Designing a minibinder against a C39 peptidase domain, one replacement at a time

The target is a Peptidase C39 domain-containing protein from Paraburkholderia, and the sequence used here may be only one domain of it. C39 peptidases are cysteine proteases, best known for trimming leader peptides from bacterial secreted peptides.

Target: MQHVRQINANDCGIAVAAMLTGRAYRTTMRAAGFTPHREEGLYVSEMIALLSGLTGREWKEWKTVAAGRLTLRETAFPDGVAVVIGRRTGVPFGHWIAIRKGMAYDPELRAPLPMDDYPRGHWRVLRVVICGGP

The site is mostly loops. The target's R87, R88 and R120 give it a strong positive character, while its E108, D116 and D117 add negative patches. Between them lie L113, P119 and H122, which offer something greasier or flatter to press against.

The binder is a 93-residue helical minibinder.

Starting binder: QSKTFNVKGMTEEEFFEFIKKLKSADEVLEALKEYIKTGLYASGGVSSSQKKEIRKFVRQLSRAEKGISLEIMIVMVIEFLEDLEEERKLLAQ

This is the structural model for those sequences.
């Protein structure tokens, strides 16, 4: 999976969708109806619709993870997922990353990192979006 | 040889302003190590569980340094230390 950096502070979800779908950043942003002026990040329902529309496959929220109970490094993920992570102290801002084959693809970084080397591995898992099947 | 920074006696806010002025991720990492040693550990109130988390975080930053810009390194250090301080305050209540 090719790593994609976010362009703006609130479009981490667009970068994640581009990484998971292999689509160009502009194509992904246009498909989402997402603009650089938007204050809030991509909602989970919007990520599901975006990934489903771009891939032609059903994506859904993964409900086996209790929101905020586990850290990122404590969670065993299916392969190729979009994850909202949050700081340990309950700060309300969520951040989208992608996870594939034990690698953390954080749109703020230049490259993906092994989970054991990811400095935000102690952040909490808030929401998870998985591919449900063909 | 790594550069040694004098950060002894800095408040957390003073330390944050200090690292924002540094010129490389390597300098930020070394300043963090000195702040842990001469500030956090010296002042007390850091549990053995928190010391384990601090050591893990420092190792992760050291390994990830090439993949992290200076700006993001500074942000990650600030985020970690803020979360640690909030946890310490909650335990002291």
């Amino acid at each position: 999976m090719q790593h994609v950096r976010q362009i703006n502070a609130n479009d981490c979800g667009i970068a994640v969708a581009a990484m998971l779908t292999g689509r160009a950043y502009r194509t992904t942003m246009r498909a989402a109806g997402f603009t650089p002026h938007r204050e809030e990040g991509l909602y989970v329902s919007e990520m599901i619709a975006l990934l489903s529309g771009l891939t032609g496959r059903e994506w859904k929220e993964w409900k086996t993870v209790a929101a905020g109970r586990l850290t990122l490094r404590e969670t065993a993920f299916p392969d190729g997922v979009a994850v909202v992570i949050g700081r340990r102290t309950g700060v309300p801002f969520g951040h989208w990353i992608a996870i594939r084959k034990g690698m953390a693809y954080d749109p703020e970084l230049r490259a993906p990192l092994p989970m054991d080397d990811y400095p935000r591995g102690h952040w909490r898992v808030l929401r998870v979006v998985i591919c449900g099947g063909p | 040889q790594s550069k040694t920074f004098n950060v002894k006696g800095m408040t957390e806010e003073e330390f944050f302003e200090f690292i924002k002025k540094l010129k490389s991720a390597d300098e930020v990492l070394e300043a963090l190590k000195e702040y842990i040693k001469t500030g956090l550990y010296a002042s007390g109130g850091v549990s053995s569980s928190q010391k384990k988390e601090i050591r893990k975080f420092v190792r992760q930053l050291s390994r990830a340094e090439k993949g992290i810009s200076l700006e993001i390194m500074i942000v990650m250090v600030i985020e970690f230390l803020e979360d640690l301080e909030e946890e310490r305050k909650l335990l002291a209540q």

Two of its helices do the work. On helix 3, the binder's F57, Q60, L61 and A64 run along the target's 113–122 stretch. On helix 4, the binder's E79, E82 and D83 face the target's arginines. Nothing here was measured in a lab: the structures are computed, and each effect was called from how a structure prediction model scored the interface. In each round, replacements were made on the best design so far, the incumbent.

The first round tried Q60F. The Q60F variant was predicted to bind the target far worse. Q60 sits in the middle of helix 3, where its side chain hydrogen-bonded to the backbone of the target's D116 and Y118 and rested against D117, Y118 and P119. The model could not place F60 reliably, so its contacts are unknown. Phenylalanine cannot make those side-chain hydrogen bonds, which probably hurt. The starting design stayed the incumbent.

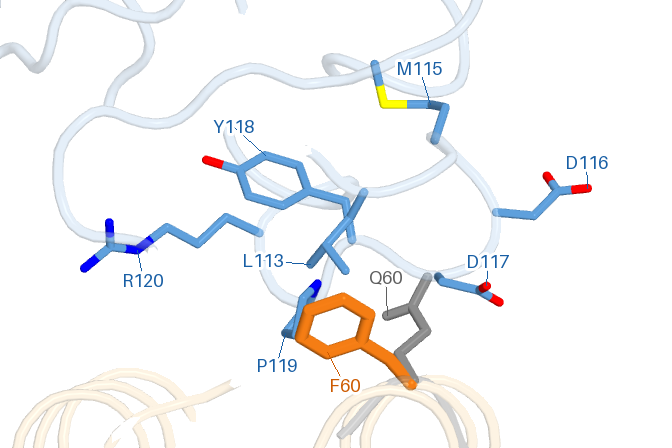
Q60F laid onto the earlier design's pose, with the old side chain in gray, the new one in orange and target residues L113, M115, D116, D117, Y118, P119 and R120 in blue. Only one of the repeated predictions is pictured each time, with dashes for its possible hydrogen bonds; some don't hold up in repeat predictions, and the text doesn't count them.

Next came E86Y, near the far end of helix 4. Predicted binding of the target after E86Y remained comparable. The binder's E86 had rested on the target's T89, and Y86 did the same. The larger aromatic ring reached no additional residue, which may be why nothing was gained. The incumbent was kept.

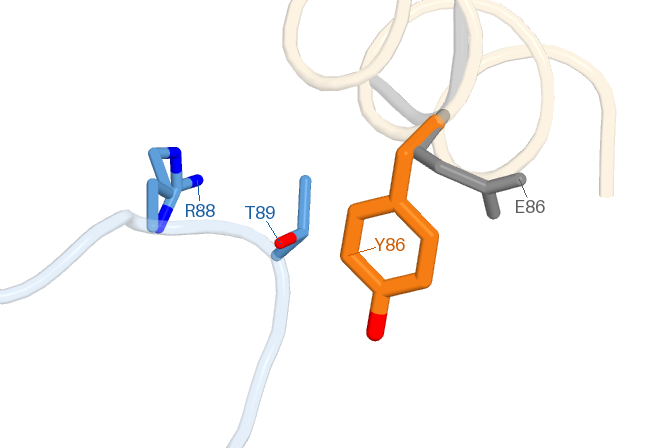
E86Y beside target residues R88 and T89.

The third round made I72L, close to the start of helix 4. With I72L, the binder's predicted association with the target seemed to improve. I72 had only grazed the target's E108 and L109, whereas L72 settled against both. The two side chains are equally greasy and equal in size, so the likely difference is shape, with leucine reaching a little further. I72L was carried forward as the new incumbent.

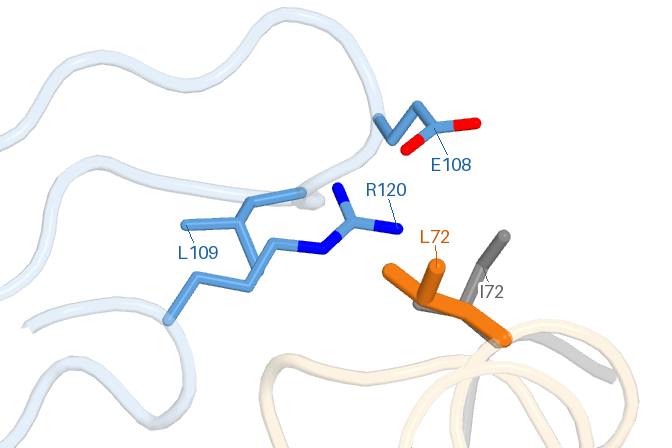
I72L beside target residues E108, L109 and R120.

Q60F was then tried again, this time with L72 in place. With Q60F, the binder was predicted to hold the target much less firmly, as before. Q60 still had its hydrogen bonds to the backbone of the target's D116 and Y118, and F60 again had no trustworthy placement. The better contact at position 72 did not rescue it, which fits a real need for a polar side chain here. The incumbent stood.

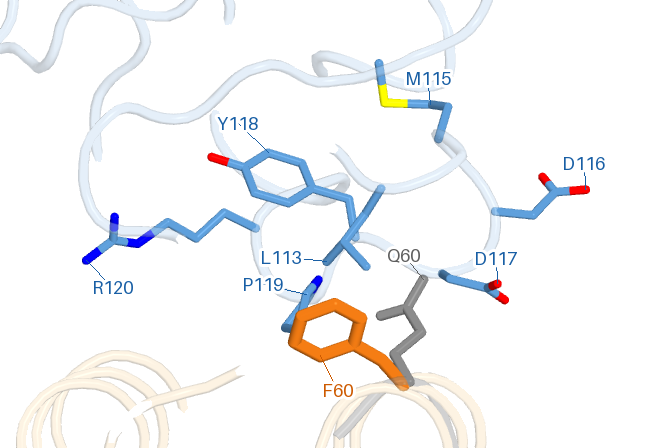
Q60F laid onto the earlier design's pose, with target residues L113, M115, D116, D117, Y118, P119 and R120.

The next replacement was F80N, on helix 4. The model expected binding to be essentially untouched by F80N. The binder's F80 had lain against the target's H122, and N80 hydrogen-bonded to that same histidine. Some contacts elsewhere disappeared: F57 with H122, Q60 with Y118, and A64 with P119. The new polar contact may have paid for those losses. The incumbent did not change.

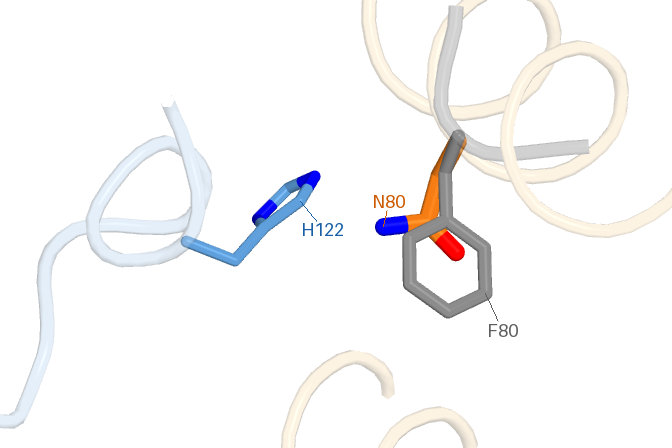
F80N beside target residue H122.

F57M followed, one helical turn before Q60. The F57M variant was predicted to bind the target far worse. F57 had packed against the target's P119 and H122, and the model gave no dependable position for M57. Methionine is greasy too, but it is flexible and lacks an aromatic ring, so the flat ring probably mattered next to a proline and a histidine. F57 stayed.

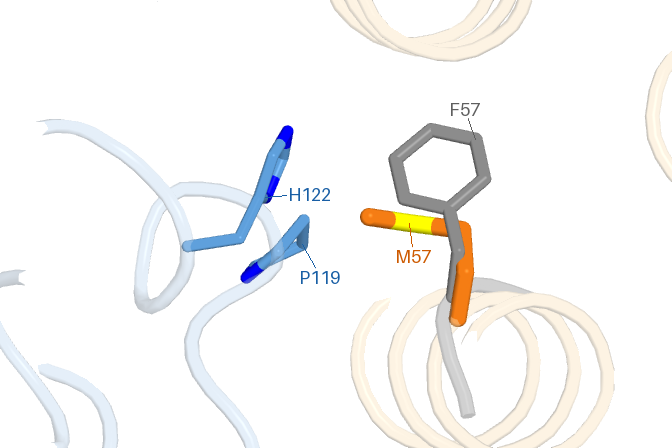
F57M beside target residues P119 and H122.

Then three replacements were made together: K56R + Q60S + L72I. Predicted binding after K56R + Q60S + L72I remained comparable. R56 still lay against the target's R73, a like charge, but gained a salt bridge with D116. S60 kept a hydrogen bond to the backbone of D116 and lost its contacts with Y118. I72 kept E108 and lost L109. Gains and losses may have cancelled, though the round cannot say which replacement did what. None was carried forward.

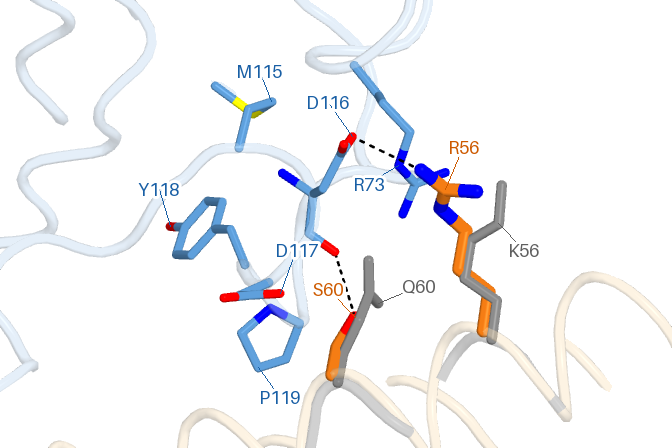
Q60S and K56R beside target residues R73, M115, D116, D117, Y118 and P119.

V75K came next, on helix 4. With V75K, the binder's predicted association with the target seemed to improve. V75 had hardly met the target, coming near only R120. K75 formed a salt bridge with the target's E108, despite sitting close to the like charge of R120. An opposite-charge pair where there had been almost nothing is the likely reason. V75K joined L72 in the new incumbent.

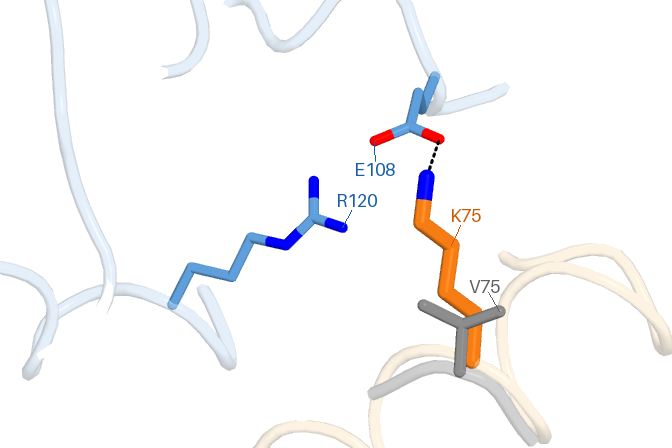
V75K beside target residues E108 and R120.

E53L was tried near the start of helix 3. With E53L, the binder was predicted to hold the target just as firmly. E53 had paired with arginines in the starting design, but in this incumbent it merely skimmed the target's H122. L53 packed on R88 and H122. That is more contact for no predicted benefit, perhaps because leucine offers an arginine no opposite charge. E53 remained.

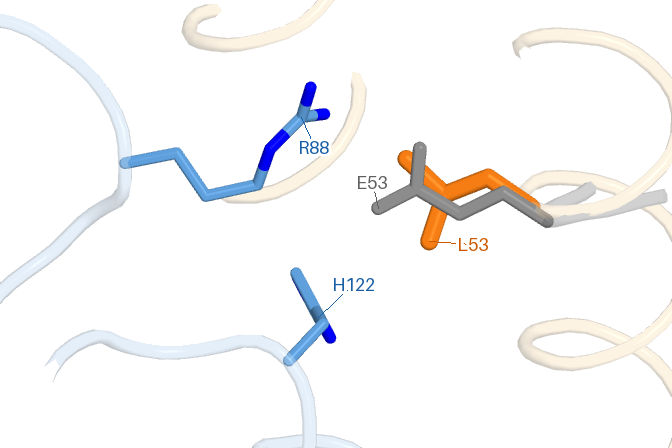
E53L beside target residues R88 and H122.

The following round combined K56R + G67L + L72I. The model expected binding to be improved by K56R + G67L + L72I. R56 lay against the target's R73 just as K56 had, this time without a salt bridge to D116. L67, at the end of helix 3, kept the backbone-to-backbone hydrogen bond with R110 and added packing on A111 and L113. I72 again kept E108 but not L109, and the binder's R63 no longer packed on D117. The new greasy contact at position 67 is the most visible gain, but the three came together and no single one can be credited. All three were carried forward, returning position 72 to isoleucine.

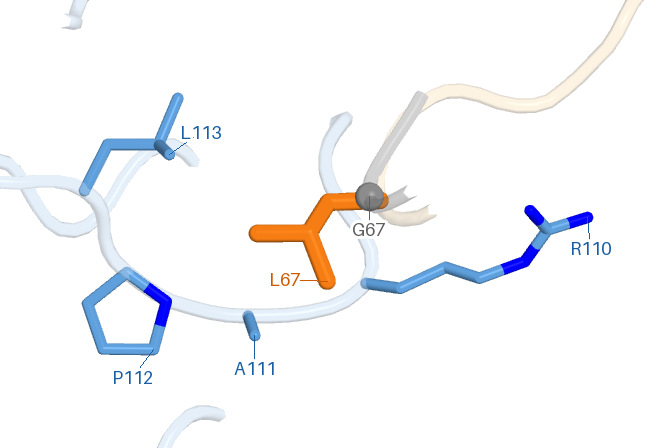
G67L beside target residues R110, A111, P112 and L113.

Another trio followed: G39V + Q60S + M76W. The G39V + Q60S + M76W variant was predicted to bind the target worse. Position 39, on helix 2, had no steady contact with the target before or after. S60 lost both hydrogen bonds but still packed on D117 and P119. M76 had touched P119 and R120; W76 also covered D106, L109 and Y118 and hydrogen-bonded to E108. Elsewhere, E53 gained a salt bridge with R73, R63 regained D117, and A64 exchanged L113 for P119. The contacts do not account for the decline. The incumbent was unchanged.

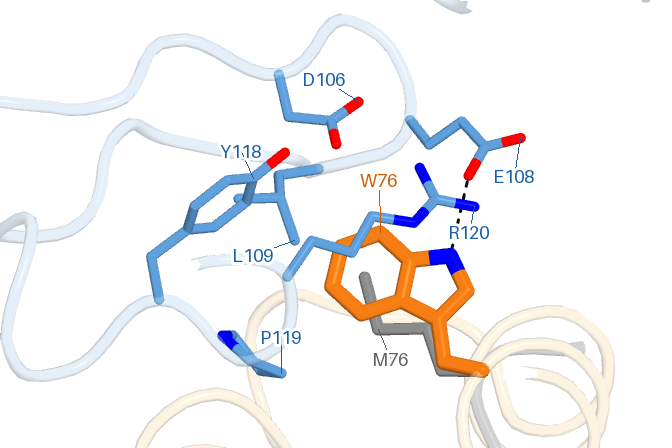
M76W beside target residues D106, E108, L109, Y118, P119 and R120.

M76W was then made alone. Predicted binding after M76W remained comparable. W76 made the same broad set of contacts, including the hydrogen bond to the target's E108. Tryptophan's size bought area without a predicted gain, and the contacts do not show why. On its own it also gave no sign of the previous round's decline. M76 was retained.

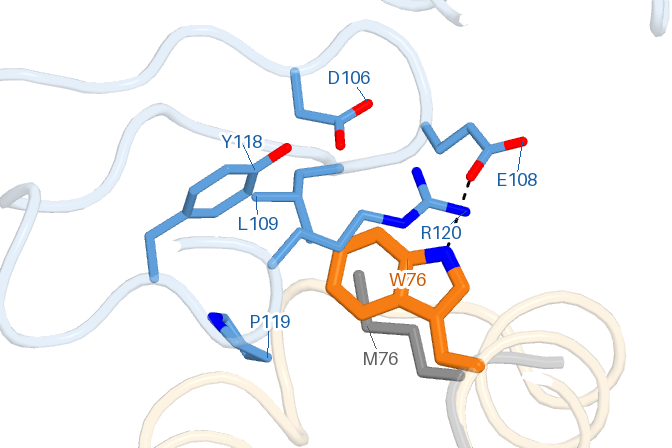
M76W beside target residues D106, E108, L109, Y118, P119 and R120.

Q60S + I68M + M76W came next. With Q60S + I68M + M76W, the binder's predicted association with the target seemed to hold. S60 again gave up its hydrogen bonds, and W76 spread out as before. In the loop between the helices, I68 had only brushed L109, R110 and P119; M68 packed on L109, and its backbone hydrogen-bonded to R110. The shifts at E53, R63 and A64 matched those seen with G39V. That casts some suspicion on G39V, though I68M could equally have compensated. The incumbent held its place.

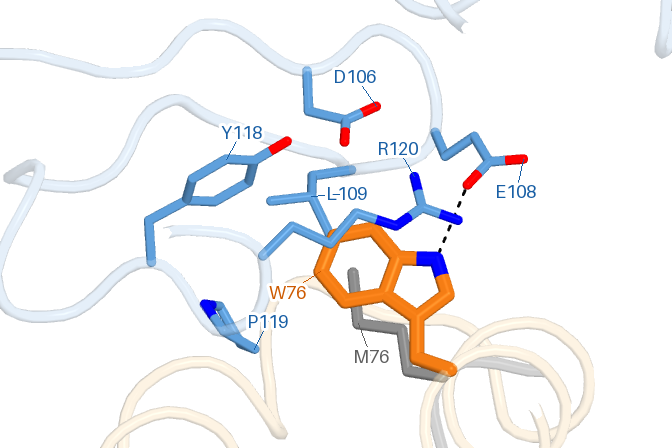
M76W beside target residues D106, E108, L109, Y118, P119 and R120.

A64Y put a large side chain on helix 3. With A64Y, the binder was predicted to hold the target less firmly. A64 had packed on the target's L113. Y64 did too, and added packing and a hydrogen bond to D117, but the binder's L67 lost its contact with L113. The bulk of tyrosine may have crowded out its neighbor. A64 stayed.

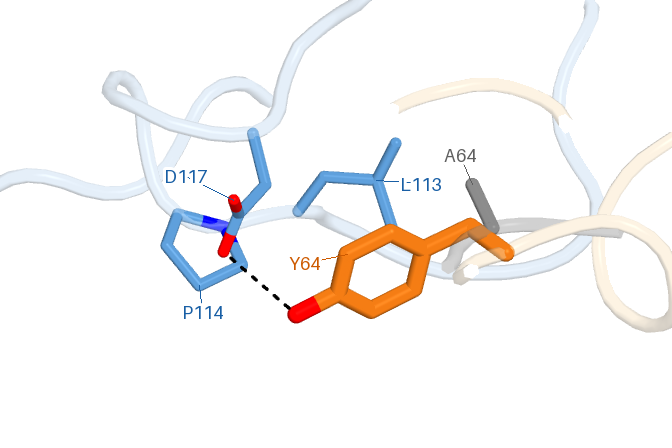
A64Y beside target residues L113, P114 and D117.

The next combination was Q60N + K75Y + M76L. The model expected binding to be badly compromised by Q60N + K75Y + M76L. N60 kept the hydrogen bonds to the backbone of D116 and Y118 and also packed on Y118. Y75 had no steady contact, so the salt bridge with the target's E108 was gone, and L76 kept R120 but lost P119. Elsewhere, E53 paired with R73, F80 reached H122, and F57 exchanged P119 for H122. Losing the charge pair is a plausible cause, but this round does not isolate it. None of the three was kept.

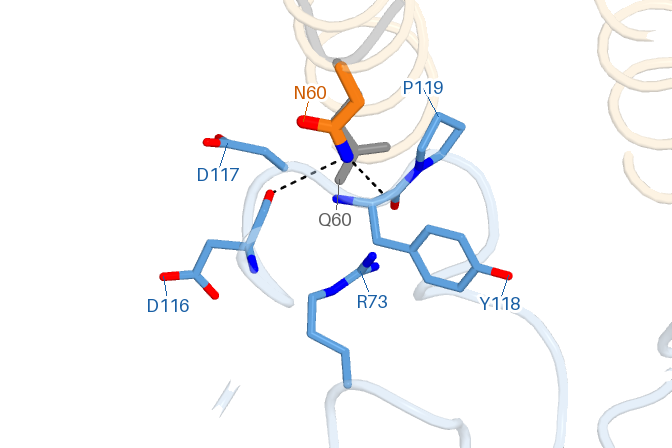
Q60N beside target residues R73, D116, D117, Y118 and P119.

L70P was made at the beginning of helix 4. The L70P variant was predicted to bind the target about as well. Neither L70 nor P70 had a steady contact with the target, although E53 gained a salt bridge with R73. A position away from the interface would be expected to matter little, provided the fold tolerates the change. L70 was kept.

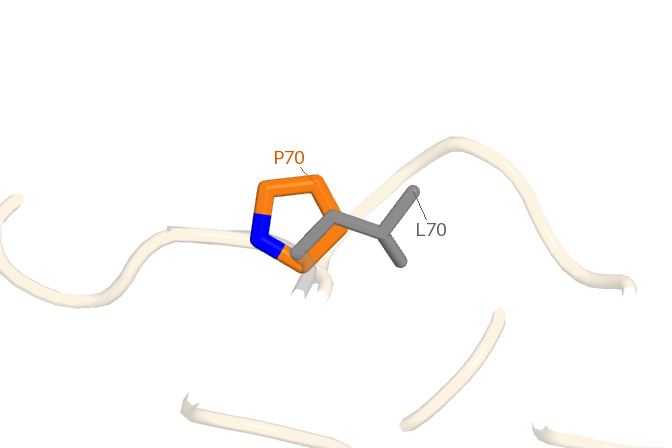
L70P, with no target residue close enough to be drawn.

L67S returned to the end of helix 3. Predicted binding after L67S remained comparable. S67 kept the backbone hydrogen bond with R110 and the packing on L113, but lost A111. R63 packed on D117 again, and the backbone of I68 hydrogen-bonded to R110. Those gains may have offset the smaller side chain. The incumbent kept L67.

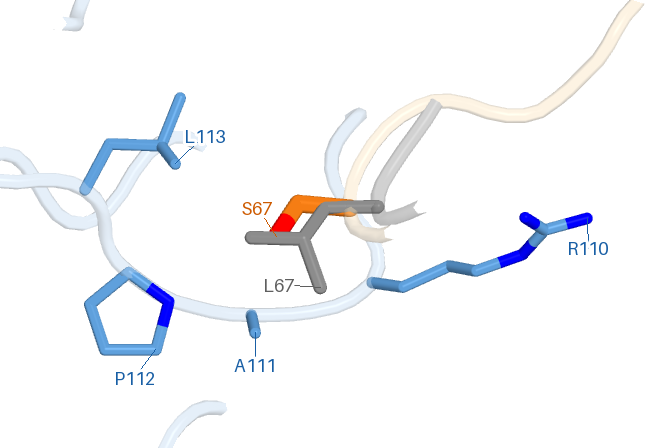
L67S beside target residues R110, A111, P112 and L113.

The best design overall was therefore the one carrying K56R + G67L + V75K relative to the start, with I72 as it began. Its predicted binding was far better than the starting design's.

Best design: QSKTFNVKGMTEEEFFEFIKKLKSADEVLEALKEYIKTGLYASGGVSSSQKKEIRRFVRQLSRAEKLISLEIMIKMVIEFLEDLEEERKLLAQ

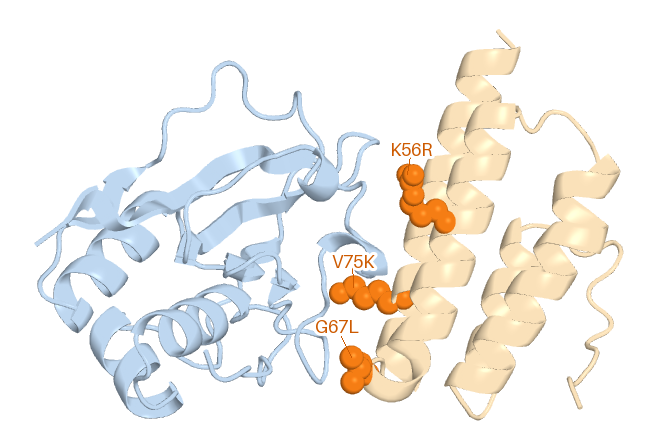
The whole final complex, with the target in pale blue, the binder in pale orange and the side chains that differ from the start as orange spheres.

What does this target want from a binder? The predictions favor two helices with distinct jobs. On helix 3, position 57 favors an aromatic ring against the target's P119 and H122; methionine was far worse. Position 60 favors glutamine, which can hydrogen-bond to the target's backbone at D116 and Y118. Phenylalanine there was far worse twice, while serine and asparagine were tried only in combinations, with mixed results. Position 64 favors a small side chain. Position 56 accepts lysine or arginine, and position 67 accepts leucine or serine, so the leucine itself is not proven to matter.

On helix 4, position 75 favors a lysine facing the target's E108, and tyrosine there was part of a combination that fared far worse. Leucine beat isoleucine at 72 early on, yet isoleucine sits in the best design, so either can serve. Methionine and tryptophan were comparable at 76. The acids at 79, 82, 83 and 87 pair with the target's R87, R88 and R120; they were never varied, but their charge suits those arginines and looks worth keeping. Above all, the predictions advise against trading a well-matched polar or charged contact for bulk, since added contact area alone often brought no gain.